Mutations in a nanobody designed against a phage head-tail connector protein

The target was the phage gp6-like head-tail connector protein from Snodgrassella alvi.

Target sequence: MSIVALSEVKQHLRYDDSESDVILELYINAAEAFIKKYLNQTDVDLSNIAIKQAALLLIGHWDADRNGGSSELPNGQHLPSAVLALLEPFRMPLVV

Starting nanobody, numbered sequentially along its chain: EVQLVESGGGLVQAGGSLRLSCVASGIPISLILLAWYRQPPGNERDWVATIFGEETGYADSVKGRFTVSRDNAKNTLYLQMNSLEPEDTATYYCWDMINFIWGQGTLVTVSS

In silico complex, binder last:
Amino acid sequence: MSIVALSEVKQHLRYDDSESDVILELYINAAEAFIKKYLNQTDVDLSNIAIKQAALLLIGHWDADRNGGSSELPNGQHLPSAVLALLEPFRMPLVV
Amino acid sequence: EVQLVESGGGLVQAGGSLRLSCVASGIPISLILLAWYRQPPGNERDWVATIFGEETGYADSVKGRFTVSRDNAKNTLYLQMNSLEPEDTATYYCWDMINFIWGQGTLVTVSS
């Protein structure tokens, strides 16, 4: 099951055409891969509301930048705070 | 620290080709979402192309002329630019969209 459907992303971002479908699908795949790696789990519950919201926020951040949103360069080594706050309760610590 | 360094820019005649490189350090390039953006002189930054895994996306203005690719062994992102036009004149940046790191840019000038 994908982390979010294209239709959910388009509703969240208020797209009503298909011009951006290819890049939005790419963002969905990238967000899913990143979140799985960040949570350090292979069996994360991708249907969880908080995890889906984190994916939508991350995709939205990338999409806003692509469409001429803020050009401010971030300090660069971390996800936006809102994304991290949603994901942190689900993160599995590394064990020996 | 993750760093991105662009190179390969220069002066080229219309109709010509250039290949830009973006060398990443501090993280394997296969693990990040990467894009090329460009900023024409005095204008806003424009999206050019994005790559994740084997998936790619292109702005309409460059489809069929530009190809994004990567070489995981060299930890390098490439932008092959063919059939260049004066409108392609810009500073080209690579962007790590996961770590929010920009490279410093490489200037491409296309003369008529």

Every structure and binding effect described here was predicted by computation, not measured.

Carrying L33N, the binder was predicted to bind far worse than the starting design, which remained the parent (the best design so far). L33, in CDR1, had rested against Y27, A30 and W62 of the target, whereas the variant could not be placed with confidence. Asparagine is close to leucine in size but polar, and its amide probably found no hydrogen-bonding partners to repay burial in this largely nonpolar patch.

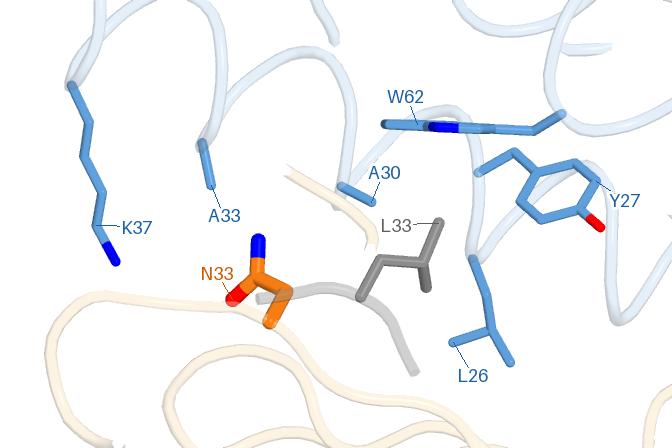
Close-up of L33N beside target residues Y27, A30 and W62, with the old side chain in gray, the new one in orange and the target's residues in blue. In every panel, a dashed line is a polar contact in that particular model; the description keeps to bonds found in a majority of the models.

The pairing of T50F in CDR2 with F100W in CDR3 probably gave a worse binder. In the parent, T50 lay against the target's I23 and L26, and F100 against its H61, H78 and L79. No reliable complex emerged for the variant. Both mutations added bulk where contact already existed, so crowding was plausible at either position.

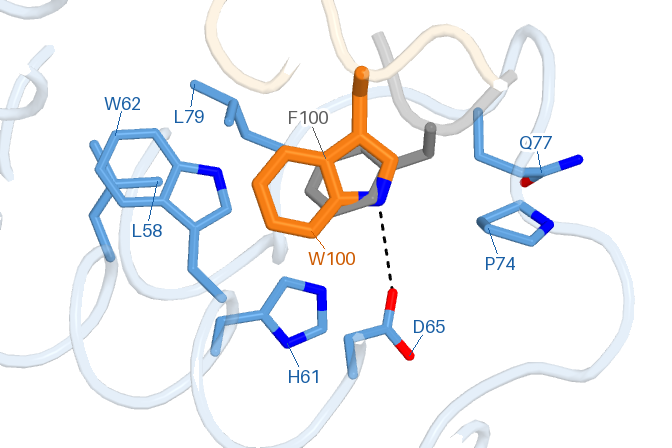
Close-up of F100W with target residues H61, W62, D65 and L79.

With L33N and F52T together, the binder was expected to bind less tightly than the parent. F52, in CDR2, had covered L26, N29, A30 and A33 along a target helix, next to the patch occupied by L33. Threonine offers much less nonpolar surface than phenylalanine, but the variant's position on the target was uncertain, and L33N had been unfavorable by itself. The loss could therefore not be assigned to F52T.

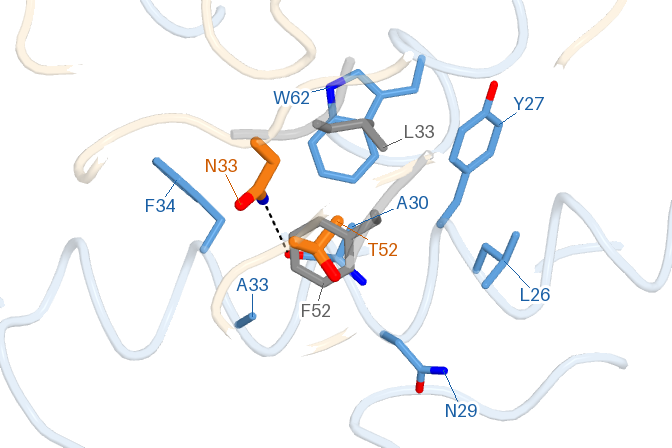
Close-up of L33N and F52T with target residues L26, Y27, N29, A30, A33 and W62.

Predicted binding by the G57L and N99L variant trailed that of the parent. G57, in CDR2, had only grazed the target's L26, and N99, in CDR3, had made no consistent contact. The variant had no dependable binding geometry, and the old contacts did little to explain the loss. Leucine may have been too large for the space beside G57, or either mutation may have altered a loop.

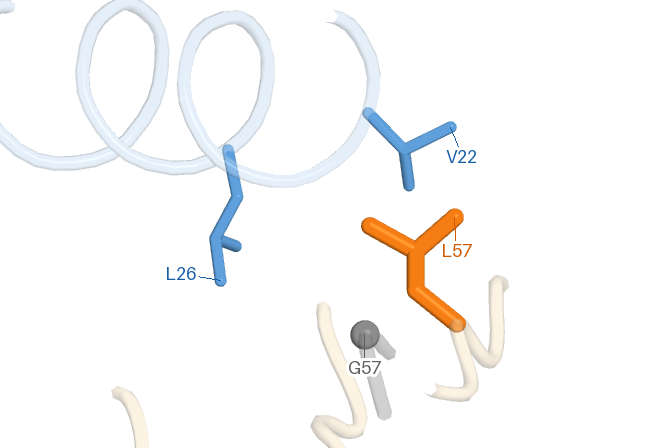
Close-up of G57L with target residues V22 and L26.

Carrying I98L and N99F, both in CDR3, the binder was predicted to bind far worse than the parent. I98 had leaned on the target's F34, while N99 lacked a regular partner. The variant could not be positioned reliably. Moving the branch point of residue 98 may have spoiled its fit against the ring, although this was also another unfavorable variant with a hydrophobic residue replacing N99.

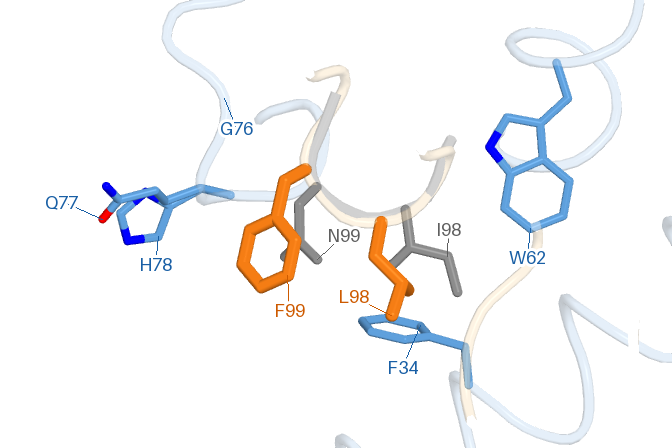
Close-up of I98L and N99F, laid onto the parent's pose, with target residues F34, W62 and H78.

The single mutation T50I probably weakened binding. Since the target's I23 and L26 flanked this CDR2 threonine, a more hydrophobic side chain might have seemed a natural match, yet the modelled complex lost its well-defined arrangement. Taken with the earlier variant containing T50F, the result suggested that there was little room for anything larger than threonine.

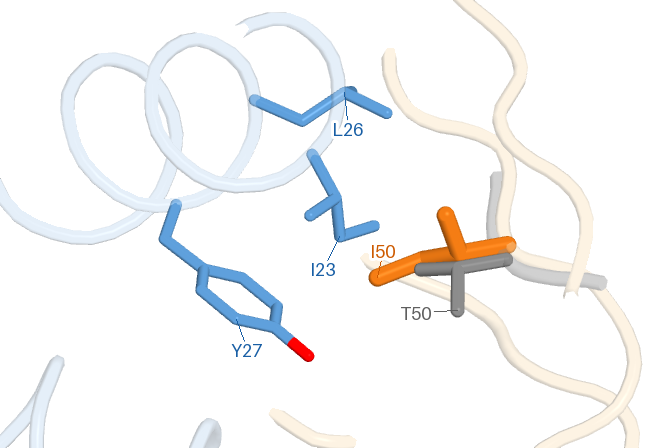
Close-up of T50I with target residues I23, L26 and Y27.

With L33F and F100N, the binder was expected to bind less tightly, and the starting design stayed the parent. One mutation put a rigid ring in place of the leucine that met the target's Y27, A30 and W62. The other removed the ring that met its H61, H78 and L79. Without a trustworthy model of the new complex, crowding in CDR1 could not be distinguished from lost contact in CDR3.

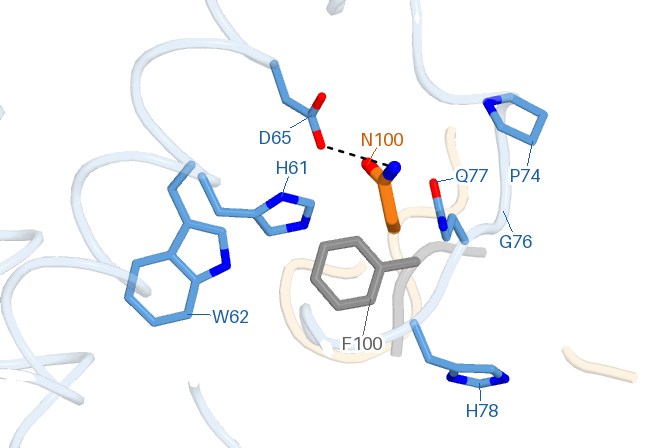
Close-up of F100N with target residues H61, W62, D65 and H78.

Predicted binding by the E55M variant surpassed that of the parent. E55, in CDR2, had touched the target's L26 and formed a hydrogen bond with its N29. Methionine gave up that bond but lay against both residues. A flexible nonpolar chain probably suited the surface of L26 better than a carboxylate, which is costly to strip of water. This variant became the parent.

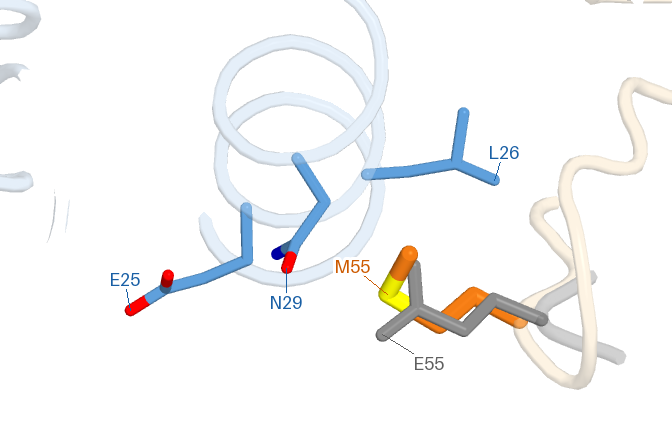
Close-up of E55M with target residues E25, L26 and N29.

Carrying M97E and F100R in CDR3, the binder was predicted to bind better than the parent. F100 had contacted the target's H61, Q77, H78 and L79. Arginine kept the contact with Q77, hydrogen-bonded to H61 and formed a salt bridge with the target's D65. M97 had rested on the target's W62 and bonded to it through the backbone. Glutamate stayed against W62 without that bond and also met D65, bringing like charges close together.

The new polar interactions of R100 may have outweighed this repulsion, but neither mutation was tested alone. Both were carried forward.

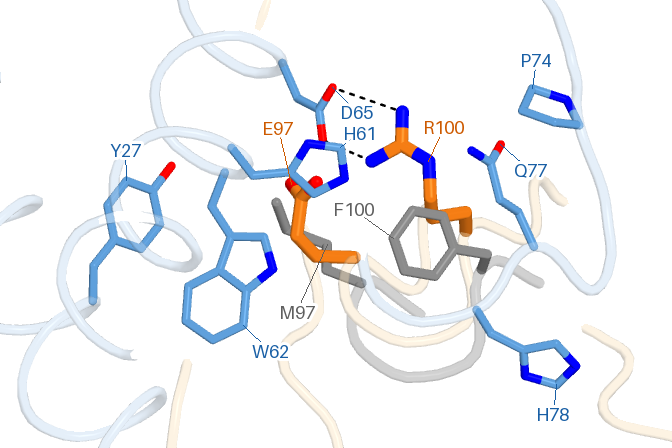
Close-up of M97E and F100R with target residues H61, W62, D65, Q77 and H78.

Combining F52M with R100Y probably gave a far worse binder. Methionine at CDR2 position 52 still reached the target's L26 and A30 but lost N29 and A33. Tyrosine at CDR3 position 100 merely lay against the target's H61, giving up the hydrogen bond, the salt bridge to D65 and the contact with Q77. Elsewhere, the binder's framework residue Y37 came against D65, while its E97 left D65 and regained a backbone hydrogen bond to W62. These adjustments apparently did not make up for thinner contact in both loops.

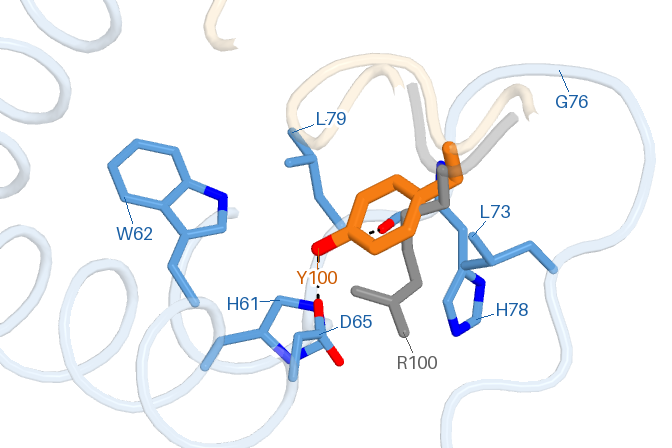
Close-up of R100Y with target residues H61, W62, D65 and H78.

With G57A, the binder was expected to bind about as tightly as the parent, and the mutation was not kept. The CDR2 glycine had only skimmed the target's V22 and L26, whereas alanine settled against V22 and I23. Meanwhile, the binder's Y37 lost a hydrogen bond to the backbone of the target's D65. A methyl group appeared to fit here, but any benefit was small or canceled by that loss.

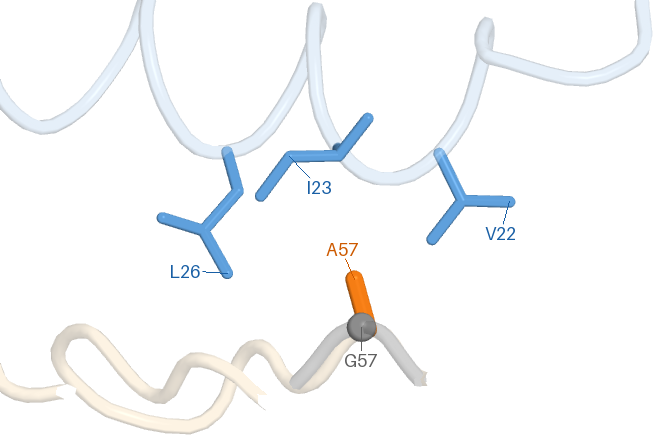
Close-up of G57A with target residues V22, I23 and L26.

Predicted binding by the L31M and F52H variant fell far behind that of the parent. L31, in CDR1, had made only glancing contact with the target's K37, while F52 had spanned its L26, N29, A30 and A33. No convincing placement was found for the variant. Histidine's smaller, more polar ring may have covered the helix poorly, although a contribution from L31M could not be excluded.

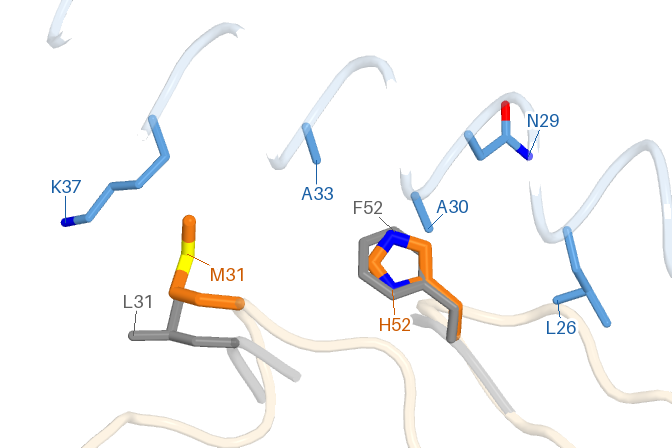
Close-up of L31M and F52H with target residues L26, N29, A30, A33 and K37.

Carrying F52V and G57N in CDR2, the binder was predicted to bind far worse than the parent, and its orientation on the target was unresolved. Valine was probably too short to cover the stretch from L26 to A33 as phenylalanine had. Asparagine added polar bulk where glycine had brushed the target's nonpolar V22 and L26. Either could have been responsible.

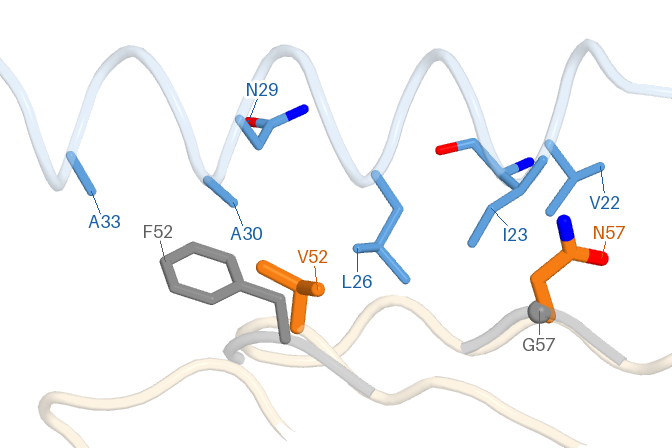
Close-up of F52V and G57N, laid onto the parent's pose, with target residues V22, L26, N29, A30 and A33.

The variant with F52W and E97Q was probably also a far worse binder. Glutamine removed the CDR3 negative charge beside the target's W62 and D65, which should in principle have eased repulsion. Tryptophan kept CDR2 position 52 aromatic but may have been too large for the surface over the target's A30 and A33. The complex could not be modelled reliably, so the result did not show whether neutralizing E97 alone would help.

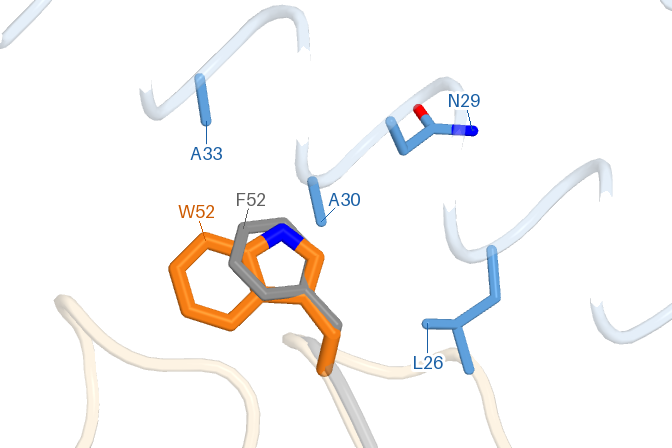
Close-up of F52W, laid onto the parent's pose, with target residues L26, N29, A30 and A33.

With L31D and I32L in CDR1, the binder was expected to bind more tightly, and this variant became the parent. Residue 31 remained at the fringe of the target's K37, and residue 32 had no lasting target contact before or after. Direct contacts thus did not explain the gain. Aspartate may have been attracted to the lysine, though no salt bridge was seen, or the mutations may have favored a better loop shape.

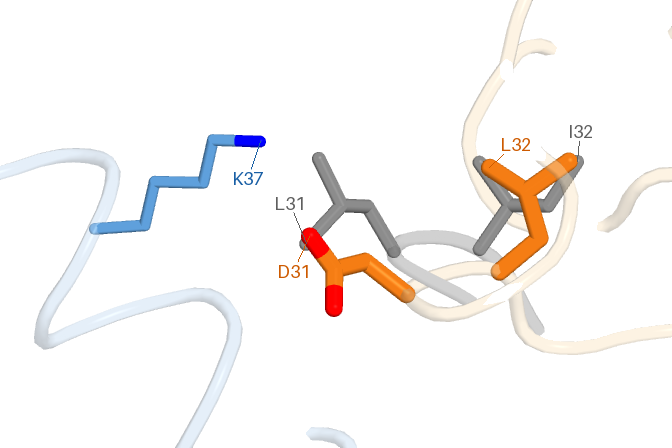
Close-up of L31D and I32L with target residue K37.

Predicted binding by the M55L and G57A variant resembled that of the parent, which was retained. Within CDR2, leucine preserved methionine's contacts with the target's L26 and N29 but no longer reached E25. Alanine again met the target's V22 and I23. Because G57A alone had been roughly neutral in an earlier parent, leucine was probably an adequate substitute for methionine.

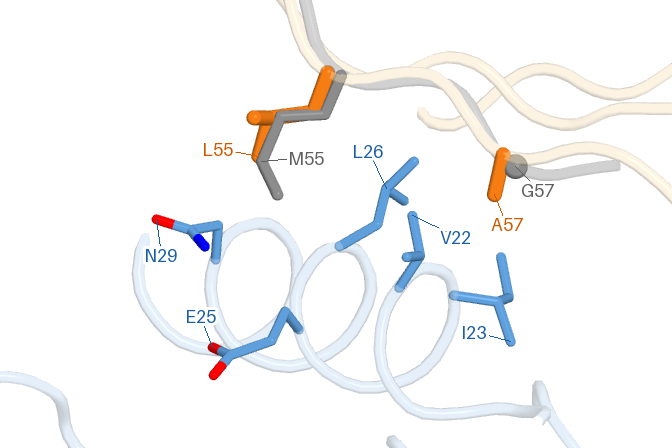
Close-up of M55L and G57A with target residues V22, I23, E25, L26 and N29.

Carrying I51Y and I98R, the binder was predicted to bind far worse than the parent. I51, in CDR2, had hardly reached the target's L26, while I98, in CDR3, had rested on its F34. The variant had no well-supported position on the target. Arginine replaced a hydrophobic contact with a charge, and tyrosine may have disturbed the binder's own packing, but the two effects could not be separated.

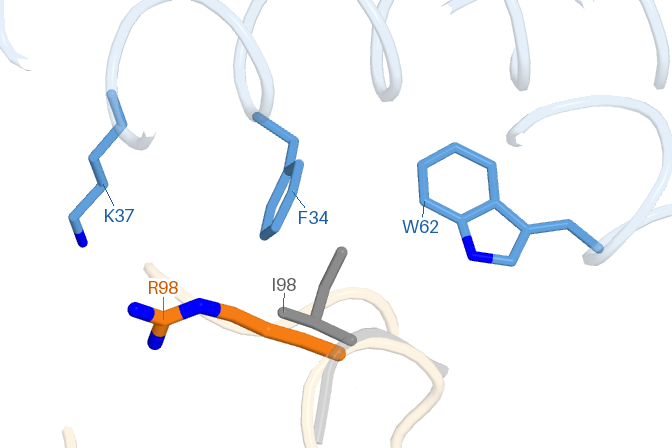
Close-up of I98R, laid onto the parent's pose, with target residues F34, K37 and W62.

P28S, in CDR1, was probably a neutral change and was not kept. Neither proline nor serine made sustained contact with the target. The backbone restraint supplied by proline apparently mattered little at this position.

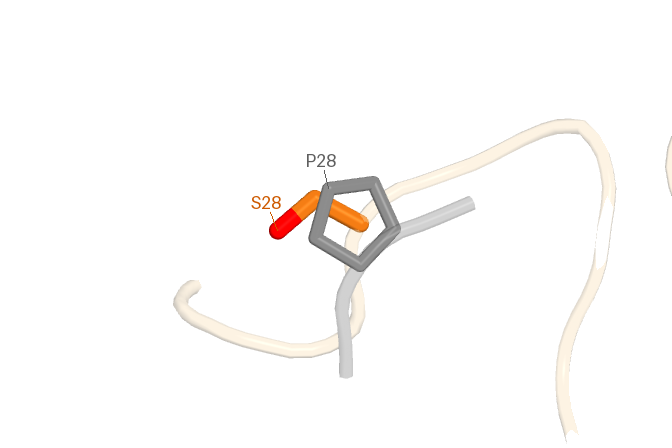
Close-up of P28S, with no target residue near enough to be drawn.

The best design overall carried L31D, I32L, E55M, M97E and F100R. It was predicted to bind far better than the starting nanobody, and its interface was modelled with confidence.

Final sequence: EVQLVESGGGLVQAGGSLRLSCVASGIPISDLLLAWYRQPPGNERDWVATIFGEMTGYADSVKGRFTVSRDNAKNTLYLQMNSLEPEDTATYYCWDEINRIWGQGTLVTVSS

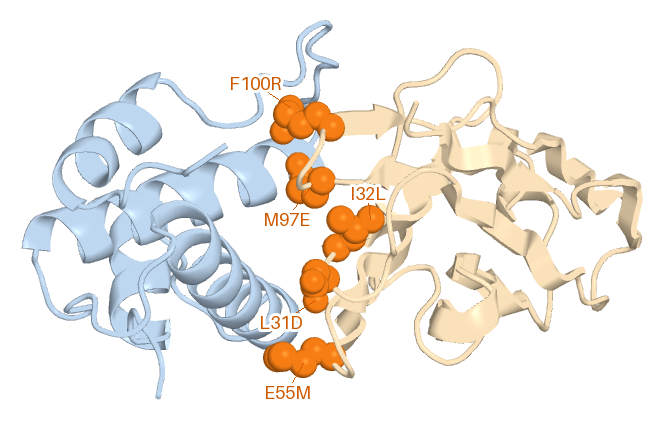
The whole final complex, with the target in pale blue, the binder in pale orange and the side chains that differ from the start as orange spheres.

Taken together, the predictions favored close-fitting, mostly nonpolar side chains along the target's helical surface from I23 to F34. On the binder, these were leucine at 33 against Y27, A30 and W62, a small threonine at 50 against I23 and L26, phenylalanine at 52 across L26, N29, A30 and A33, and isoleucine at 98 against F34. Methionine, or probably leucine, suited position 55, while position 57 accepted glycine or alanine. The binder's framework also contributed, with Y37 at the target's R66, W47 at I23 and R66, and W102 at S70, although these positions were never varied.

Around the target's H61 and D65, the predictions favored arginine at binder position 100, offering a hydrogen bond and a salt bridge, in combination with E97. At the edge near the target's K37, they favored the pair D31 and L32, for reasons that remained unclear.

They argued most directly against polar asparagine at 33 and added bulk at 50. Replacing F52, I98, N99 or R100, or putting more than a methyl group at 57, also accompanied weaker predicted binding, though always alongside a second mutation. Extra hydrophobic bulk was thus no general remedy, and the favored side chains matched both the chemistry of the target surface and the space it appeared to leave.